# Fitting a nanobody to a helix and strand of Cas2

The surface covered by this nanobody lay on the CRISPR-associated endoribonuclease Cas2 from Fretibacterium. It comprised a helix bearing both greasy and positively charged side chains, a proline-containing turn, and a strand with backbone available for hydrogen bonding.

Target sequence: MPGIVHVLAYDIHDDRRRRRMAKLMEGRATRVQESVFETCQTKKQVMELIRDSLPFLNPSEGDSLRAYRVCADCMRHFQTVGGERIDWESALILH

Starting nanobody: EVQLVESGGGLVQPGGSLRLSCAASGFTLSNYVMAWFRQAPGKEREGVSGIDTGDGRTYYADSVKGRFTISSDNAKNTVYLQMNSLRPEDTAVYYCARALVYVEGEISTFLFAYWGKGTLVTVSS

This is the structural model for those sequences.
Amino acid sequence: MPGIVHVLAYDIHDDRRRRRMAKLMEGRATRVQESVFETCQTKKQVMELIRDSLPFLNPSEGDSLRAYRVCADCMRHFQTVGGERIDWESALILH
Amino acid sequence: EVQLVESGGGLVQPGGSLRLSCAASGFTLSNYVMAWFRQAPGKEREGVSGIDTGDGRTYYADSVKGRFTISSDNAKNTVYLQMNSLRPEDTAVYYCARALVYVEGEISTFLFAYWGKGTLVTVSS
């Protein structure tokens, strides 16, 4: 499959850097929680998003970003309490 | 303050072995991705091996697979690199690093924020 689902989660301790990260992520991914986004893109595209996010992370303040890959089959078993589950499976089939 | 201190480097003959240690302070090793990088003179720093200290998953560059073993001892807050069957091409300064960004299967310099000062490994007759 051309797209790969990733969950992107960050912990940023400064309000300004956090807002700038959120703006970047909102343009390239879908928000599912306050600091958690999902995206279905190629590995190369996900790595570029991560590279673009680095200016908003300050390691001396303990900021971090995690990118977890989720297999397409595993996404069908995703469960939520509150909010909607994004249907990445339909998007993967069309592309 | 996060600090990483490498040790165990030195001069060794081809075919020999060395064990590098990376003592971590200012954080507990659990749930971090730690990695070894190396930089030969005139070359770019490259990823050698990585370990997720939470679940024990490891990564190795193709050039060292089967010869090097990364491990961690979370109780001692230390990461190790066992280097066997050393070759002159393994000559480099070896750096320990902690990831800023975790990406499965990726040991690229830009993902790492905290670096040790390095320890020199020389493989020569």

All structures and binding outcomes here were computed, not measured. Numbering runs sequentially along each chain rather than by an antibody scheme.

At the start, the nanobody's CDR3 loop made most of the contacts. Each design added mutations to the best sequence so far, called the reference.

## Design 1: L100N/Y102Q/F110A/Y114L

Predicted binding after L100N/Y102Q/F110A/Y114L was worse than that of the reference. Binder L100 had rested on target L57 and P59, and binder Y114 on P59. Binder Y102 had paired with the target strand, while F110 covered target M47, R51 and L54. Stripping so much nonpolar surface probably hurt, but the variant had no reliable pose to inspect.

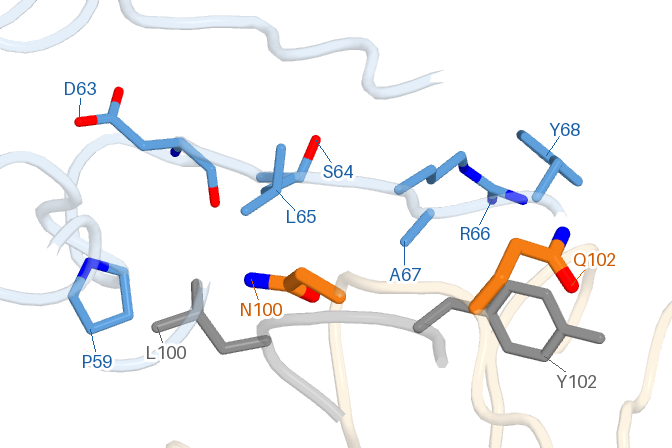
L100N/Y102Q overlaid on the reference pose near target P59 and L65 to Y68, with old side chains gray, new ones orange and target residues blue. Throughout, dashed lines are the polar contacts of just the one model drawn; a bond that most other predictions lack is treated as absent in the text.

## Design 2: N31S/Y102W/V103Y/F110L

Variant N31S/Y102W/V103Y/F110L behaved as a compromised binder in the prediction. Binder N31 had made a backbone hydrogen bond to target R66, and binder V103 had leaned on target M47. Larger rings at 102 and 103 may have crowded the loop against the target, although the new contacts remained uncertain.

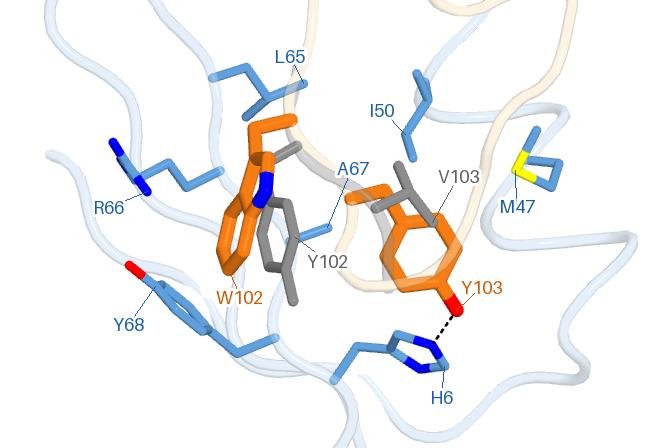
V103Y/Y102W beside target M47, I50 and L65 to Y68.

## Design 3: N31I/L100P/Y102F/V103A

If I had to sum up the prediction for N31I/L100P/Y102F/V103A in a word, it would be "worse". The backbone of binder Y102 had hydrogen-bonded to target L65 and A67. Proline restricts the backbone and lacks an amide hydrogen, so placing it two residues away could have disturbed that pairing. No dependable structure emerged to check this.

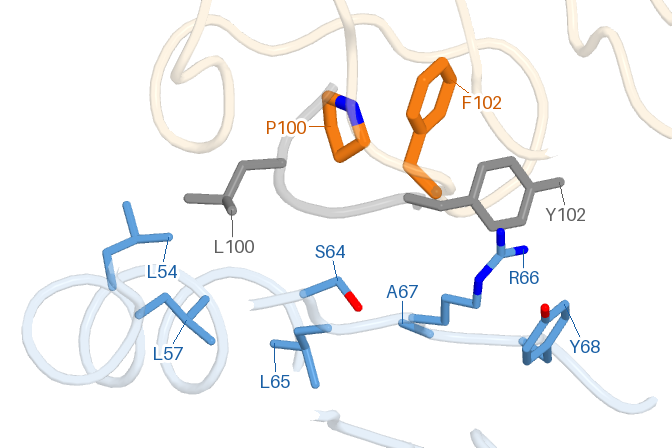
L100P/Y102F overlaid on the reference pose near target L54, L57 and L65 to Y68.

## Design 4: L100G/E104R/F110H/Y114R

Relative to the reference, L100G/E104R/F110H/Y114R was predicted to disfavor complex formation. Glycine removed the side chain that had met target L57 and P59, and two new arginines brought positive charge toward a site already carrying target K43, R51 and R69. Either could have contributed, but the variant's placement was unresolved.

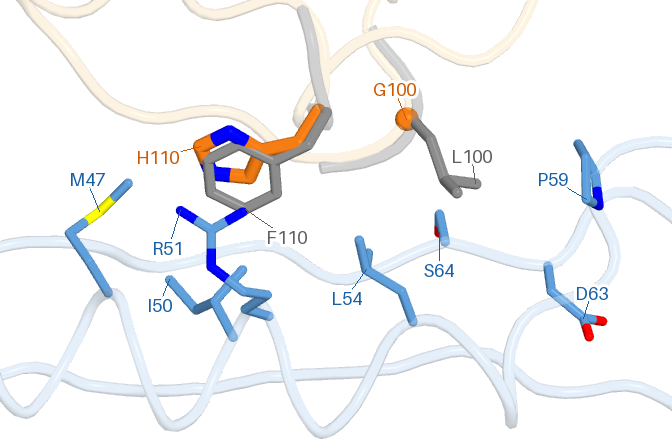
F110H/L100G overlaid on the reference pose near target M47, R51, L54 and P59.

## Design 5: Y102W/E104Q/E106Y/F110L

With Y102W/E104Q/E106Y/F110L, the nanobody was expected to bind less readily. Binder E106 had formed a salt bridge with target K43, which tyrosine cannot replace, and binder E104 had grazed target K43 and R69. Losing both acids plausibly suited this basic surface poorly, though no trustworthy pose showed what followed.

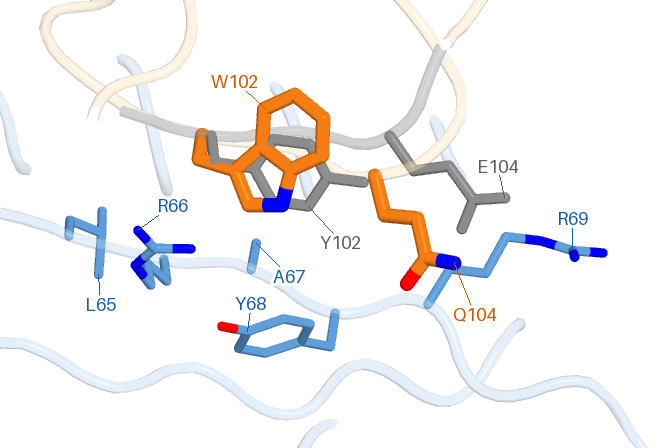
Y102W/E104Q along target L65 to R69.

## Design 6: L100Y/I107L

The calculation placed L100Y/I107L far above the reference. Binder Y100 kept leucine's contacts with target L57 and P59 and added a backbone-to-backbone hydrogen bond with target L65. The ring may have seated the loop so that its strand pairing could extend.

Binder position 107 had no stable target contact before or after, making Y100 the likelier cause, although neither mutation was tried alone. Both were carried forward in the new reference.

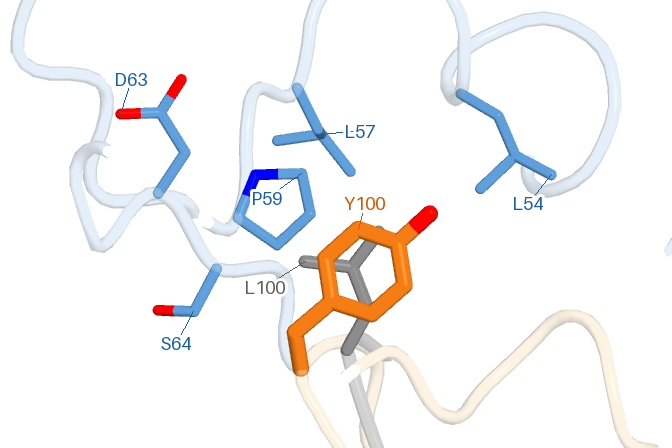
L100Y beside target L54, L57 and P59.

## Design 7: L29I/Y32A/T53I/Y100I

Modelled binding after L29I/Y32A/T53I/Y100I was worse than the reference's. Binder I100 retained tyrosine's contacts, and the other three positions had no lasting contact either way. Binder D52 even gained a salt bridge to target R66, and binder V101 and V103 gained packing on the helix. The contacts did not explain the decline.

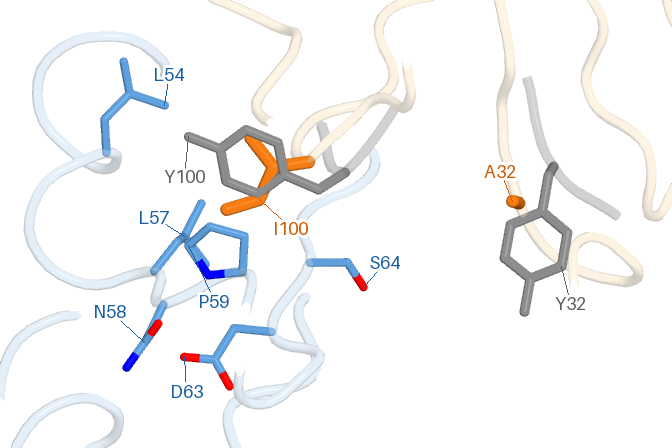
Y100I/Y32A with target L57, P59, D63 and S64.

## Design 8: Y100F/V103I/E106P/Y114R

Variant Y100F/V103I/E106P/Y114R was predicted to be a severely compromised binder. E106P removed the acid paired with target K43 and constrained the loop, while Y114R replaced a ring that had lain against target P59. With no credible pose and four changes at once, the result said little about the hydroxyl lost at binder position 100.

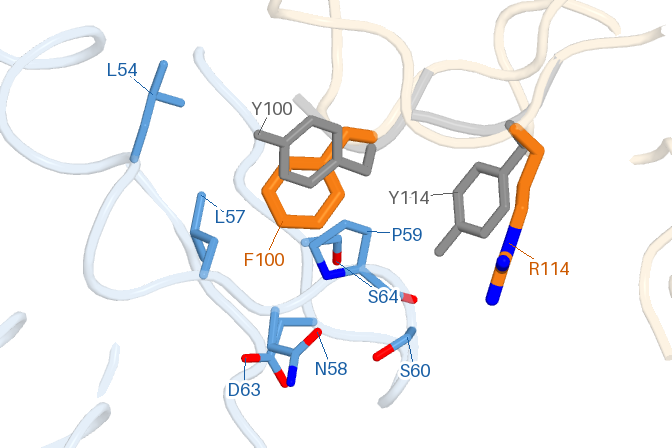
Y100F/Y114R overlaid on the reference pose near target L57, P59 and S60.

## Design 9: V101N/Y102D/V103I/F110Y

In brief, the forecast for V101N/Y102D/V103I/F110Y was "much worse". Binder V101 had nestled against target L65, and binder Y102 against target R66. Asparagine and aspartate are more polar and generally less comfortable in strands, so they may have undermined this paired segment. The new arrangement could not be established.

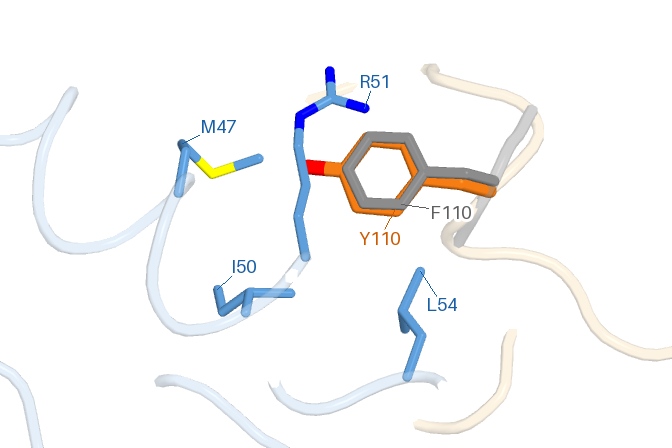
F110Y overlaid on the reference pose near target M47, I50, R51 and L54.

## Design 10: E104Y/E106K/A113Y/Y114D

Compared with the reference, E104Y/E106K/A113Y/Y114D seemed to strongly disfavor the modelled complex. E106K put a positive charge where an acid had met target K43. Binder A113 and Y114, both previously against target P59, became bulky and charged respectively. Repulsion and poor fit were reasonable suspects, without a reliable pose to confirm either.

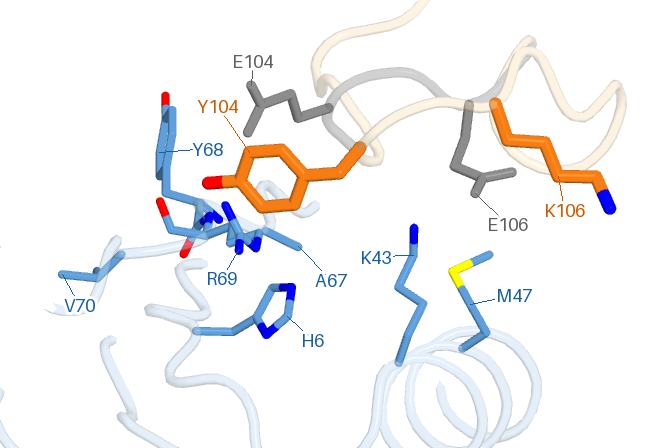
E106K/E104Y overlaid on the reference pose near target K43, M47, A67 and R69.

## Design 11: V101L/Y102F

Carrying V101L/Y102F, the nanobody was predicted to bind far less readily. Both original residues had lain along the target strand, and the variant found no convincing pose. Leucine is longer than valine and lacks its strand-favoring branch near the backbone, while phenylalanine lacks tyrosine's hydroxyl. At least one of these modest differences apparently mattered a great deal.

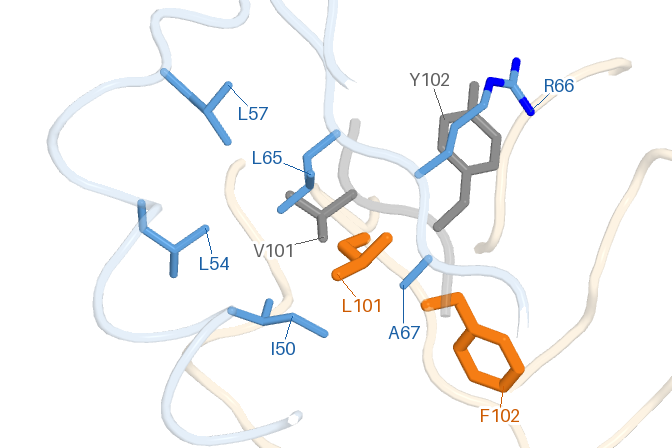
V101L/Y102F near target I50, L54 and L65 to A67.

## Design 12: R57T/S108L/F110E/F112Y

The prediction put R57T/S108L/F110E/F112Y above the reference. Binder F110 had covered target M47, R51 and L54. Glutamate gave up M47 but kept the other two and formed a salt bridge with R51, suggesting that this part of the helix rewarded a matching charge.

Binder L108 now brushed target M47 and R51, while binder positions 57 and 112 still made no consistent contact. All four mutations entered the reference together.

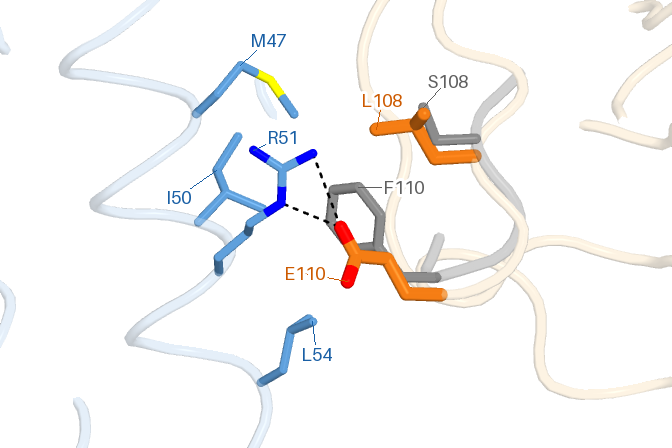
F110E/S108L beside target M47, I50, R51 and L54.

## Design 13: L29I/V33P/D55S/L111G

Computed binding after L29I/V33P/D55S/L111G was better than that of the reference. Unlike valine, binder P33 pressed against target R66. Binder G111 gave up only a glancing contact with target I50, and positions 29 and 55 had no regular target partners.

Elsewhere, binder D52 gained a salt bridge to target R66, and binder E104 gained hydrogen bonds to the backbone of target A67 and R69. These gains may have outweighed losing binder N31's hydrogen bond to R66 and binder Y114's packing on target P59. This design became the reference.

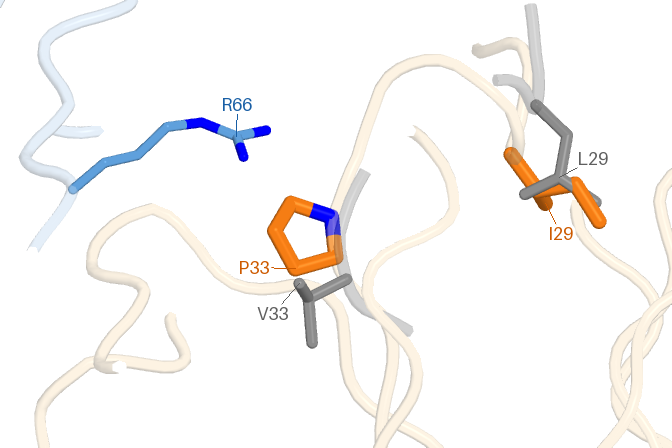
V33P/L29I with target R66.

## Design 14: P33V/T53I/T109G/E110F

Variant P33V/T53I/T109G/E110F behaved as a badly compromised binder in the model. Restoring valine at binder position 33 lost the packing on target R66. Restoring phenylalanine at 110 lost the salt bridge to target R51 and left only a faint touch on L54.

The pose also shifted, and binder E106 stopped packing against target K43. This fitted useful roles for P33 and E110, though T53I and T109G could have acted indirectly.

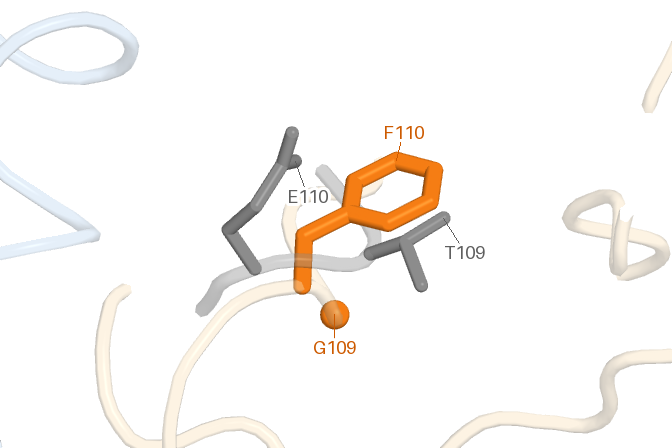
E110F/T109G, with the old binder overlaid on the new pose and no target residue close enough to draw.

## Design 15: Y102F/L108V

My short summary of the prediction for Y102F/L108V would be "far worse". Binder F102 kept its backbone bonds to target L65 and A67, but its ring met target R66 instead of Y68. The shorter binder V108 held target M47 and lost R51. Either change could have been responsible. Every design containing Y102F had fared poorly, but always alongside other mutations.

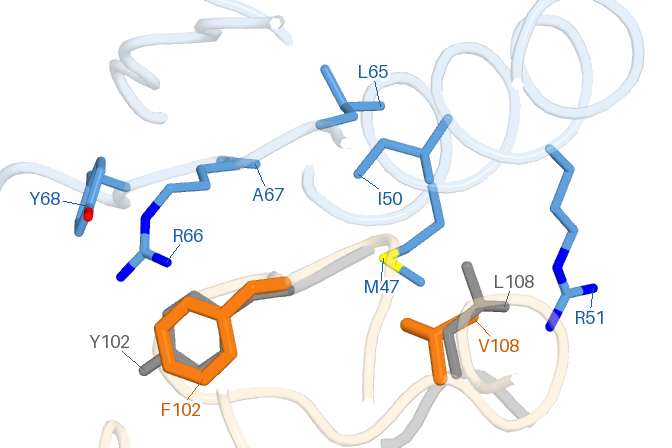
Y102F/L108V near target M47, R51 and L65 to Y68.

## Design 16: N31M/V103M

Against the reference, N31M/V103M appeared to disfavor complex formation in the calculation. Binder M31 made a backbone hydrogen bond to target R66, and binder M103 added target V46 and M47 to valine's contacts with I50 and A67. Meanwhile, binder L108 traded target M47 for I50. The longer side chain at 103 may have displaced it, so the extra contacts need not have meant a better fit.

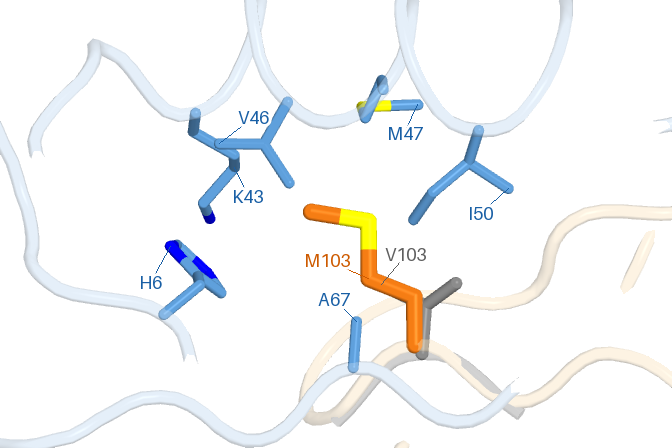
V103M among target V46, M47, I50 and A67.

## What the predictions favored

Design 13 was the best overall, with predicted binding far better than the start. It combined L100Y/I107L, R57T/S108L/F110E/F112Y and L29I/V33P/D55S/L111G.

Final nanobody: EVQLVESGGGLVQPGGSLRLSCAASGFTISNYPMAWFRQAPGKEREGVSGIDTGSGTTYYADSVKGRFTISSDNAKNTVYLQMNSLRPEDTAVYYCARAYVYVEGELLTEGYAYWGKGTLVTVSS

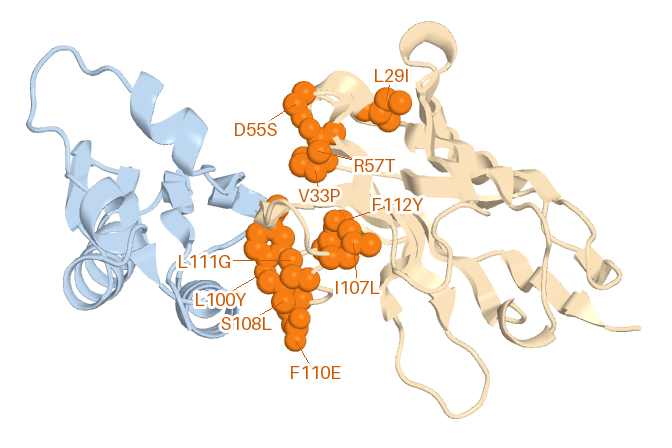
The final complex, with the target pale blue, the binder pale orange and side chains that differ from the start as orange spheres.

The predictions favored a CDR3 that paired its backbone with target L65 and A67 through binder Y100, Y102 and E104. The preferred side chains were tyrosine at 100 against target L57 and P59, tyrosine at 102 against target Y68, and compact valines at 101 and 103.

Around that core, they favored an acid for each of three basic residues: binder E106 for target K43, binder E110 for target R51, and binder D52 for target R66. Nonpolar contacts completed the site, with binder L108 on target M47 and R51, binder P33 on target R66, and binder A113 on target P59.

Because mutations came in groups, these individual preferences remained inferences. The changes to avoid, judging by the designs that contained them, were losing the acid at binder position 106, putting glycine, proline or asparagine at 100, and altering 101 to 103, even conservatively.